The target is a four-helix bundle protein from candidate phyla bacteria, and the binder is a nanobody (VHH). The site lies across two helical stretches, where exposed glutamates surround a few nonpolar side chains.

Target sequence: MPIKSFRDLEVYNESLELAIEVDKLLRTFPKDEKFLLIDQMKRASRGIAPLIAEGYAKRESIKEFQKFVRDALAEANEMLTHLELAIRFKYVKDQETGTGLIEGYDRLGKKLTNLKDHWQNFK

Starting nanobody: QVQLQESGGGLVQAGGSLRLSCTTSGFTDSIYSISWFRQAPGEEREFVGAIRARIGVTYYADSVKGRFTISRDNAKNTFYLQMNSLKTEDTAVYYCAAGVDPDTDGFREDDYDYWGQGTQVTVSS

Structure prediction before any mutation:
């Protein structure tokens, strides 16, 4: 499928859907985490898509593109850590959902790395 | 429009296994979630499990966790419900359903826009 917009990027769409599912998960976390783990996970999960969009907008510069995609990758990796903590704290009631989200962010991270390293193939 | 067709229902002994299939067609890129619901005689239709189509995240009702697994085969546009360690209380008509709105919770009948006709699963003692 031709790429005409950042909205056509697989990583953009996956990051949005992952953030939506994380939002649903976070509704079940203890209120004590509202300004701690919940806030951190909201920021990390919701920050990925805008970084991808900004990198796409600046894609004429390889260095700018790679910077923003690298920043998006950092947020995806942060989510892996947060989800592991949430599971170990037993905040995640459905174990398959928790591991599924970890796998989702891991896949997203691999796709972001590939996009960053191979952008010159799309010029 | 999305169209759904279930298959794989039948009679099985308690403790046995059965795999249901849900074949999708139409605008499948619009699908946010595929779910399975079931309805026993005289009961309301109840949620069994779901898979978010793009990202593969799954959800299960407490009554089936650890026994049922949802998976997909993108090459065949098919979603599966693998049912293991079946109990007589699993006897029901099983429906697959597709929802297109990610703003829904994805656990209620009202969250799903397209439905199959259902397939009977009967678990004998």
């Amino acid at each position: 499928m031709p790429i005409k917009s950042f909205r056509d990027l697989e990583v953009y769409n996956e990051s949005l859907e992952l953030a939506i599912e994380v939002d649903k998960l976070l509704r079940t976390f203890p209120k004590d985490e509202k300004f701690l783990l919940i806030d951190q996970m909201k920021r990390a999960s919701r920050g990925i898509a805008p970084l991808i969009a900004e990198g796409y907008a600046k894609r004429e510069s390889i260095k700018e593109f790679q910077k923003f995609v690298r920043d998006a990758l950092a947020e995806a990796n942060e989510m892996l850590t947060h989800l592991e903590l949430a599971i170990r704290f037993k905040y995640v009631k459905d174990q398959e959902t928790g591991t599924g989200l970890i796998e989702g962010y891991d896949r997203l991270g691999k796709k972001l790395t590939n996009l960053k390293d191979h952008w010159q193939n799309f010029k | 429009q999305v169209q759904l067709q279930e298959s794989g229902g039948g009679l099985v002994q308690a403790g046995g296994s059965l795999r249901l299939s849900c074949t999708t067609s139409g605008f499948t890129d619009s699908i946010y979630s595929i779910s399975w619901f079931r309805q026993a005689p005289g009961e309301e239709r109840e949620f069994v499990g779901a898979i978010r189509a793009r990202i593969g995240v799954t959800y299960y009702a407490d009554s089936v966790k650890g026994r049922f697994t949802i998976s997909r085969d993108n090459a065949k546009n098919t979603f599966y419900l693998q049912m293991n360690s079946l109990k007589t209380e699993d006897t029901a008509v099983y429906y697959c359903a597709a929802g297109v709105d990610p703003d829904t919770d994805g656990f209620r009948e009202d969250d799903y826009d397209y439905w199959g006709q259902g397939t009977q699963v009967t678990v004998s003692s």

Numbering is sequential along each chain and follows no antibody scheme. All structures and effects on binding are computed, and none has been tested by experiment.

One side of the site runs from target Asn13 to Lys24, and the other from Glu96 to Arg107. In the starting nanobody, CDR2 spans both, with Arg52 and Arg54 forming salt bridges to target Glu21 and Glu17, respectively. Tyr32 in CDR1 hydrogen-bonds to target Glu21 and Lys24, and the CDR3 backbone also bonds to that lysine. Each trial modifies the best design so far, called the reference, and is compared with it.

## Trial 1: R54Y and Y59T

Both changes are in CDR2, where Arg54 lies along target Asn13, Glu14 and Glu17, and Tyr59 hydrogen-bonds to target Glu21 and rests on Thr97. The pair is predicted to weaken binding and is dropped. The variant cannot be placed reliably, so its contacts are unknown. Removing the arginine's salt bridge is one plausible cost.

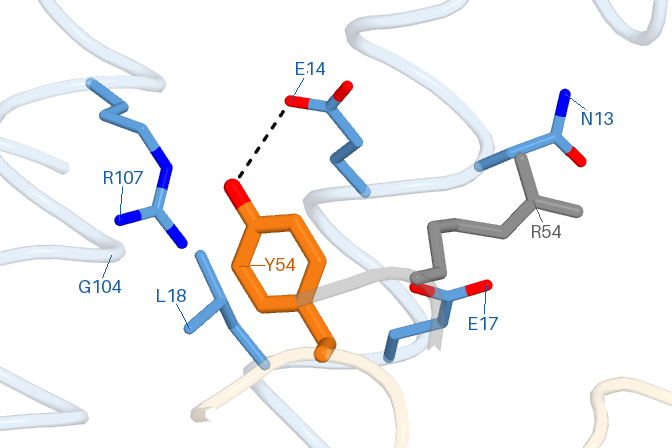
R54Y near target Asn13, Glu14 and Glu17, with the old side chain gray, the new one orange and target residues blue. Throughout, dashed lines are the polar contacts of just the one model drawn; some don't hold up in repeat predictions, and the text doesn't count them.

## Trial 2: D103M and T104V

In CDR3, Asp103 has no lasting target contact, while Thr104 hydrogen-bonds through its backbone to target Lys24. Together the changes are predicted to strengthen binding, and the variant becomes the reference. Met103 now lies against target Ile20, and Val104 keeps the backbone bond. Covering the nonpolar isoleucine is a likely benefit, although this trial cannot divide the credit.

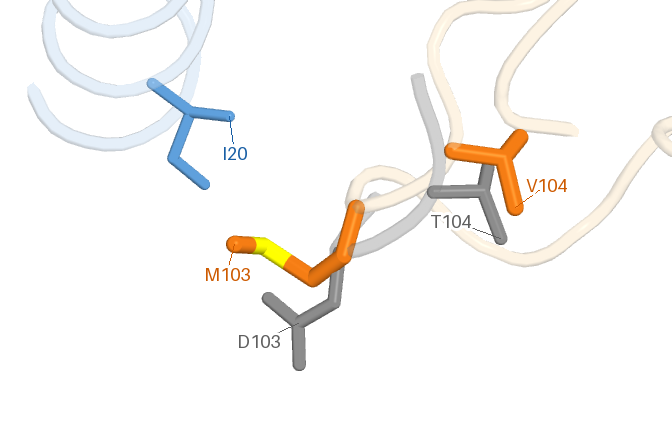
D103M and T104V with target Ile20.

## Trial 3: V57L

Val57 in CDR2 only grazes target Gly100 and Leu101 in the reference. Leucine here is predicted to strengthen binding and is carried forward. It settles against both residues and reaches target Glu21. Elsewhere, binder Pro102 gains contact with target Ile20, while binder Tyr59 leaves Thr97. The longer side chain probably fills space left open beside the target's glycine.

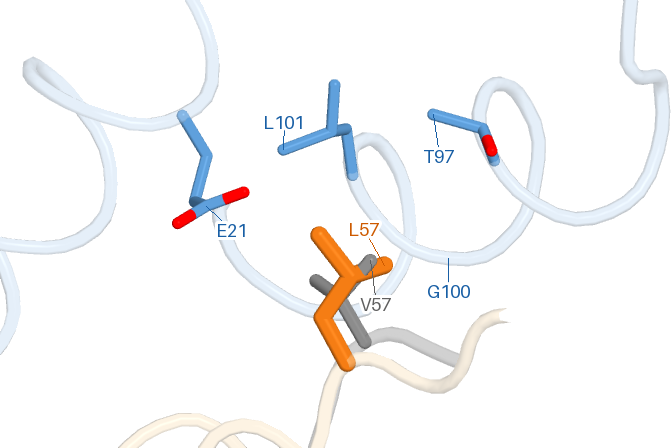
V57L among target Glu21, Thr97, Gly100 and Leu101.

## Trial 4: M103D

Met103, the CDR3 residue resting on target Ile20, returns to aspartate. The change is predicted to weaken binding, so methionine stays. Asp103 again finds no stable partner. Because binder Val104 is retained, this isolates position 103 and suggests that a flexible nonpolar chain suits Ile20 better than a short, charged one.

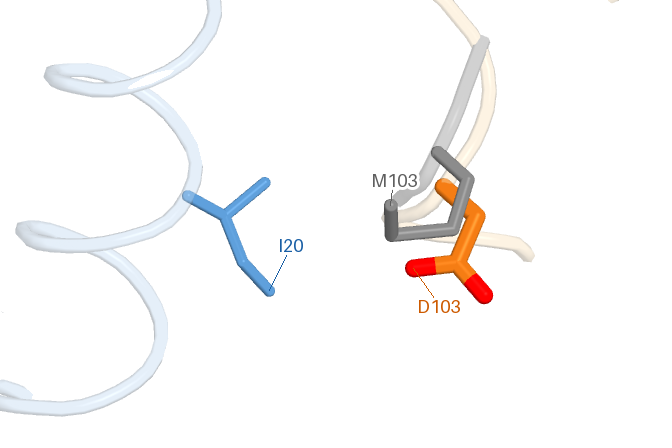
M103D beside target Ile20.

## Trial 5: Y59F and D111E

Tyr59 in CDR2 hydrogen-bonds to target Glu21, whereas Asp111 in CDR3 has no consistent target contact. The combination is predicted to strengthen binding, and both changes enter the reference. Phe59 lacks the bonding hydroxyl and only brushes target Glu21 and Thr97, while Glu111 remains unengaged. These contacts do not explain the gain, and neither change can be credited alone.

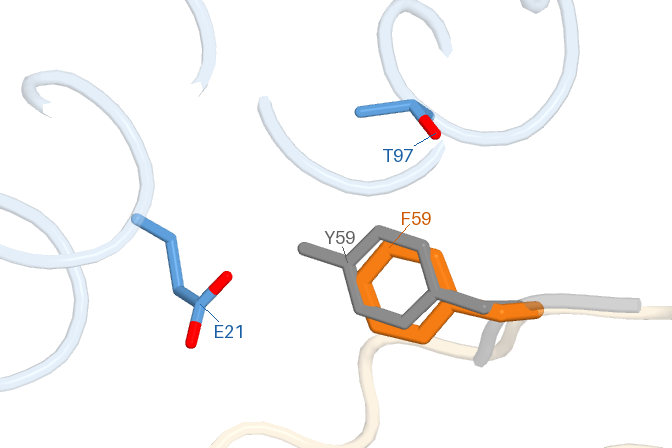
Y59F near target Glu21 and Thr97.

## Trial 6: D29S

Asp29 sits in CDR1 without a persistent partner on the target. Serine is predicted to leave binding about the same, and the reference keeps aspartate. Ser29 makes no lasting contact either, which is probably why removing the charge matters little.

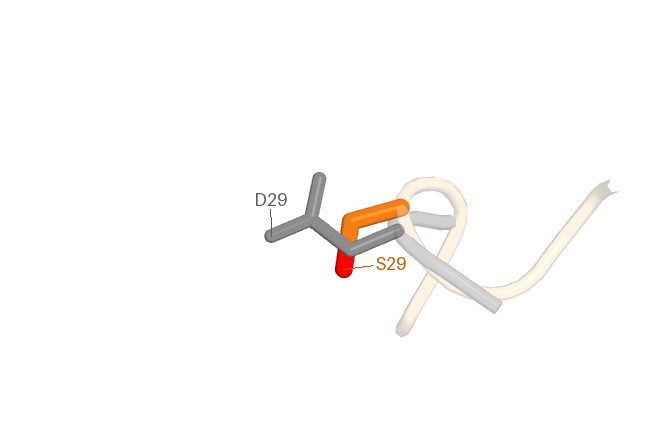
D29S, with no target residue close enough to draw.

## Trial 7: F59Y and M103Y

Tyrosine replaces both Phe59 in CDR2, which skims target Glu21 and Thr97, and Met103 in CDR3, which covers target Ile20. This is predicted to weaken binding, and the reference stands. Tyr59 regains its hydrogen bond to Glu21, and Tyr103 still meets Ile20. A rigid ring may fit there less well than methionine, but either change could be responsible.

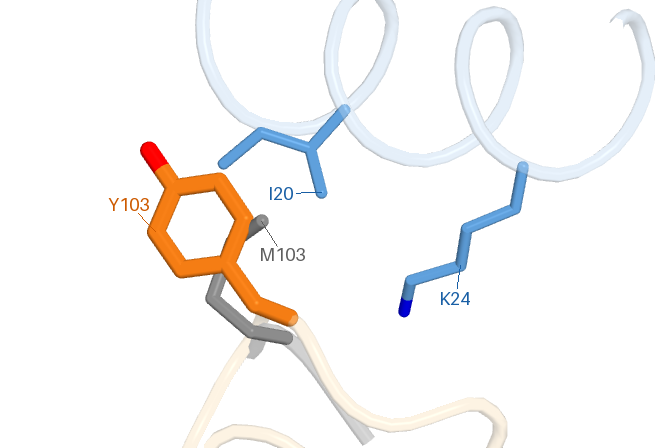
M103Y with target Ile20 and Lys24.

## Trial 8: M103Y and D105E

Within CDR3, Met103 lies on target Ile20 and Asp105 makes slight contact with target Lys24. Changing both is predicted to weaken binding, so neither change is kept. Tyr103 and Glu105 make much the same contacts as their predecessors, leaving no obvious cause. Tyr103 is shared with the previous trial, which casts suspicion on it without isolating it.

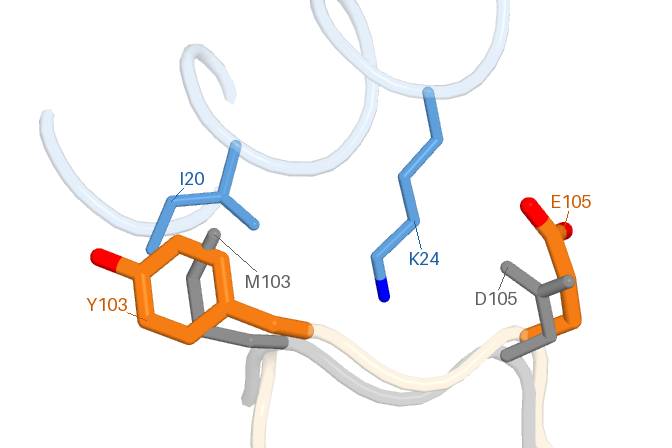
M103Y and D105E near target Ile20 and Lys24.

## Trial 9: I55H

Ile55 in CDR2 nestles against target Glu14, Glu17 and Leu18, and its backbone hydrogen-bonds to target Arg107. Histidine is predicted to weaken binding greatly and is rejected. No dependable bound arrangement emerges, so new contacts cannot be assigned. A flat, polar ring is probably a poor substitute for a branched hydrocarbon against Leu18 and the nonpolar stems of the glutamates.

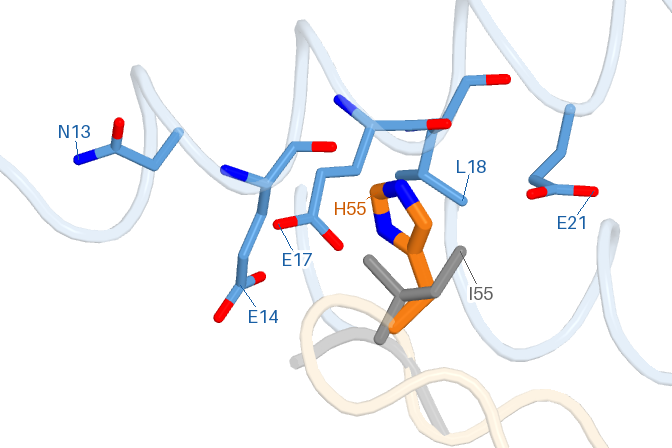
I55H laid onto the reference pose, near target Glu14, Glu17 and Leu18.

## Trial 10: R54L and M103Q

Arg54 in CDR2 runs along target Asn13 and Glu14 and pairs with Glu17, while Met103 in CDR3 contacts target Ile20. The two changes are predicted to weaken binding and are discarded. Leu54 keeps the same neighbors but cannot form the salt bridge. Gln103 merely grazes target Lys24, and binder Pro102 also loses Ile20. Both the missing charge pair and the uncovered isoleucine may contribute.

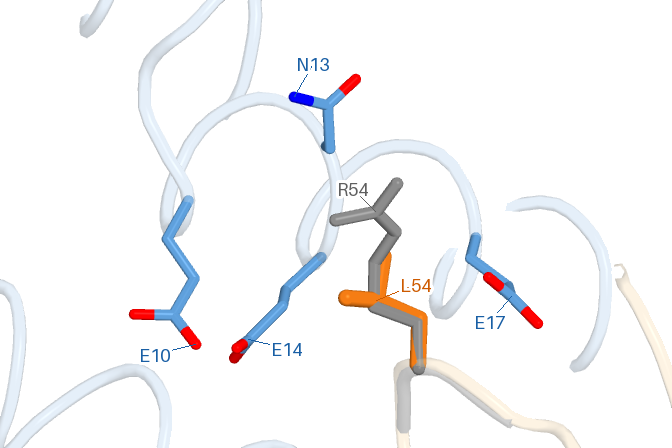
R54L alongside target Asn13, Glu14 and Glu17.

## Trial 11: I55Q and V104E

Ile55 in CDR2 sits against target Glu14, Glu17 and Leu18, with a backbone bond to Arg107. Val104 in CDR3 has its own backbone bond to target Lys24. The pair is predicted to weaken binding sharply, leaving the reference in place. The variant's position on the target is uncertain. As with histidine, a polar residue at 55 may spoil a nonpolar fit, though added negative charge near this acidic site could also hurt.

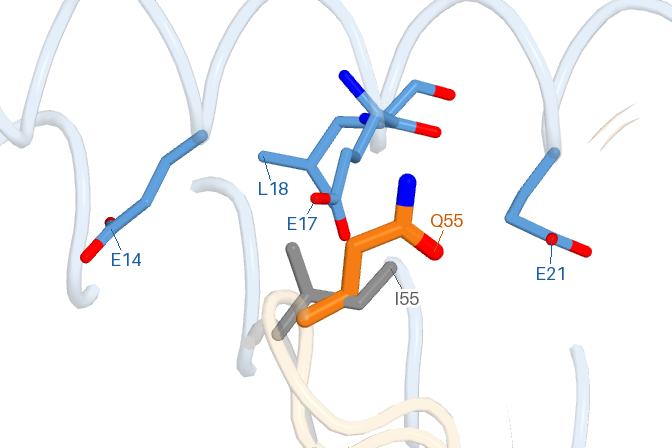
I55Q overlaid on the reference pose, with target Glu14, Glu17, Leu18 and Glu21.

## Trial 12: F59Y and M103D

Binder Phe59, lightly touching target Glu21 and Thr97, and binder Met103, resting on target Ile20, both revert to their starting residues. The reversion is predicted to weaken binding and is not adopted. Tyr59 bonds to Glu21 again, while Asp103 leaves Ile20 and only just reaches target Lys24. M103D is unfavorable alone in trial 4, so it could account for this result.

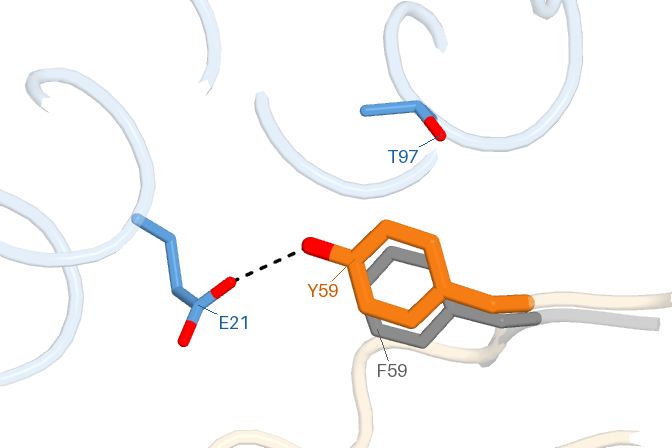
F59Y beside target Glu21 and Thr97.

## Trial 13: L57I and F59Y

In CDR2, Leu57 contacts target Glu21, Gly100 and Leu101, and Phe59 brushes target Glu21 and Thr97. These changes are predicted to weaken binding, so the reference holds. Ile57 retains Gly100 and Leu101 but loses Glu21, while Tyr59 bonds to Glu21 and leans on Thr97. Isoleucine, like valine, branches next to the backbone and may lack leucine's reach, although its effect is not separated from the tyrosine's.

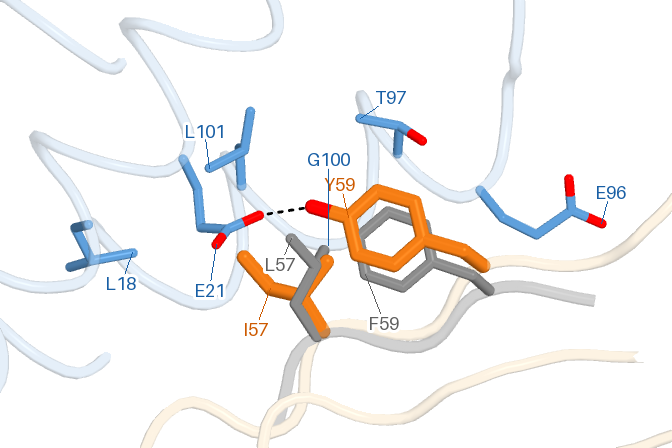
L57I and F59Y among target Glu21, Thr97, Gly100 and Leu101.

## Trial 14: R54Y and L57S

Binder Arg54 follows target Asn13, Glu14 and its salt-bridge partner Glu17, while binder Leu57 spans target Glu21, Gly100 and Leu101. Replacing both is predicted to weaken binding severely, and the variant is set aside. As with the earlier Tyr54 variant, no trustworthy placement is found. Losing a charge pair and nonpolar bulk together may leave CDR2 poorly anchored.

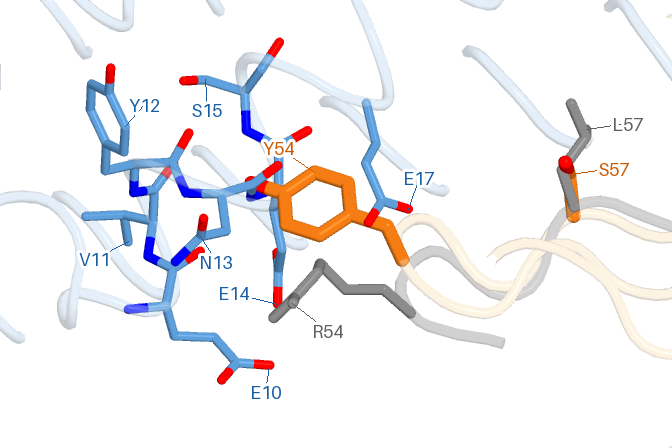
R54Y and L57S laid onto the reference pose, with target Asn13, Glu14 and Glu17.

## Trial 15: F59H and V104T

Phe59 in CDR2 makes glancing contact with target Glu21 and Thr97, and Val104 in CDR3 holds target Lys24 through its backbone. The variant is predicted to bind more weakly and is not retained. His59 only skims target Asp94 and Thr97, while Thr104 preserves the backbone bond. Both changes add polarity without adding a hydrogen bond to the target, which may be the cost, but the contacts do not settle it.

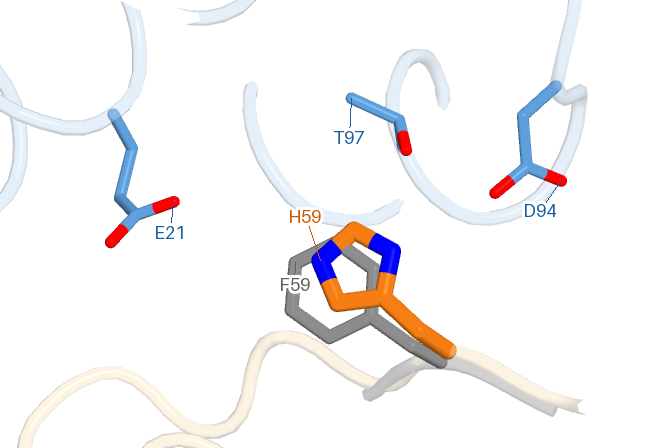
F59H near target Glu21, Asp94 and Thr97.

## Trial 16: R54G

Arg54 in CDR2, which lines target Asn13 and Glu14 and forms the salt bridge to Glu17, becomes glycine. This single change is predicted to weaken binding, so arginine remains. Gly54 has only faint contact with Glu17, although binder Ile55 gains a backbone hydrogen bond to that residue. The new bond apparently cannot replace the arginine's charge and contact surface.

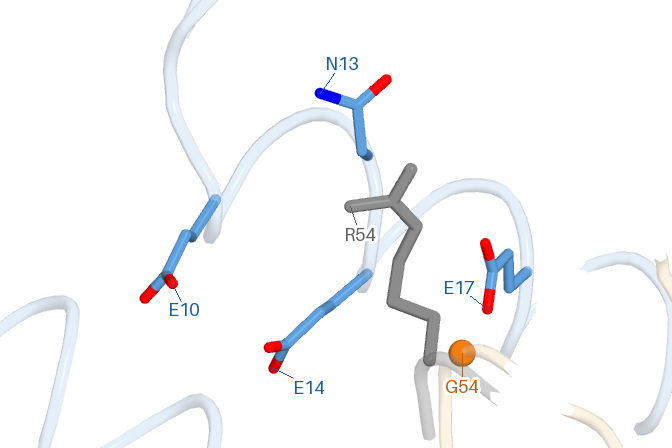
R54G with target Glu10, Asn13, Glu14 and Glu17.

## Trial 17: Y32H and L57I

In the reference, Tyr32 of CDR1 rests on target Glu17 and hydrogen-bonds to Glu21, and Leu57 of CDR2 meets target Glu21, Gly100 and Leu101. The changes are predicted to weaken binding and are left out. His32 only grazes target Glu17, Glu21 and Lys24, Ile57 again misses Glu21, and binder Pro102 loses target Ile20. A looser fit around Glu21 is a plausible cause, to which either change could contribute.

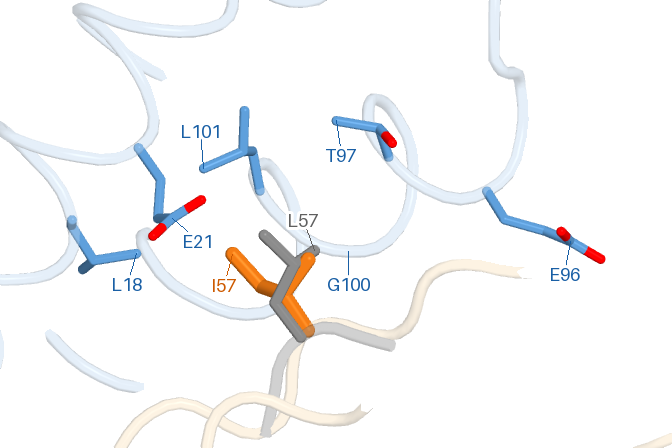
L57I near target Glu21, Gly100 and Leu101.

## The resulting design

The best design overall carries V57L, Y59F, D103M, T104V and D111E. It is predicted to bind much more strongly than the starting nanobody, with moderate confidence in the modeled interface.

Final sequence: QVQLQESGGGLVQAGGSLRLSCTTSGFTDSIYSISWFRQAPGEEREFVGAIRARIGLTFYADSVKGRFTISRDNAKNTFYLQMNSLKTEDTAVYYCAAGVDPMVDGFREDEYDYWGQGTQVTVSS

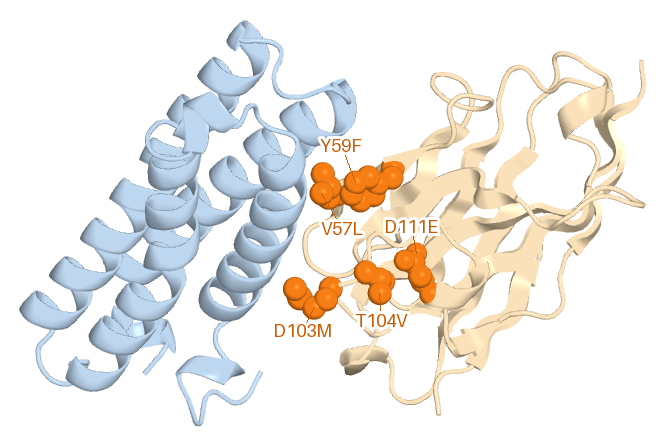
The whole final complex, with the target pale blue, the binder pale orange and side chains that differ from the start as orange spheres.

## What this target wants

The predictions favor a binder that pairs with the target's glutamates while covering the nonpolar surface between them. Binder Arg54 and Arg52 supply positive charge to target Glu17 and Glu21, and binder Tyr32 adds a hydrogen bond to Glu21. From the framework, Tyr60 rests on target Glu96 and Lys65 forms a salt bridge with target Asp94. Arg52, Tyr60 and Lys65 are never varied, so their importance is inferred only from contacts.

Single changes support three nonpolar binder residues: Ile55 against target Leu18, Leu57 reaching from target Gly100 and Leu101 to Glu21, and flexible Met103 on target Ile20. Binder Pro102 shares that isoleucine and, with Val104, offers backbone hydrogen bonds to target Lys24. Phe59, Val104 and Glu111 belong to favorable pairs but are never tested alone, and binder position 29 tolerates serine.

Above all, the predictions argue against polar replacements for Ile55. They also disfavor giving up Arg54, using smaller or beta-branched residues at 57, and placing aspartate at 103, with less direct evidence against glutamine or tyrosine there. An extra hydrogen bond is not enough to justify a change, since every variant that restores the one from Tyr59 is predicted to bind more weakly, though each also carries a second change.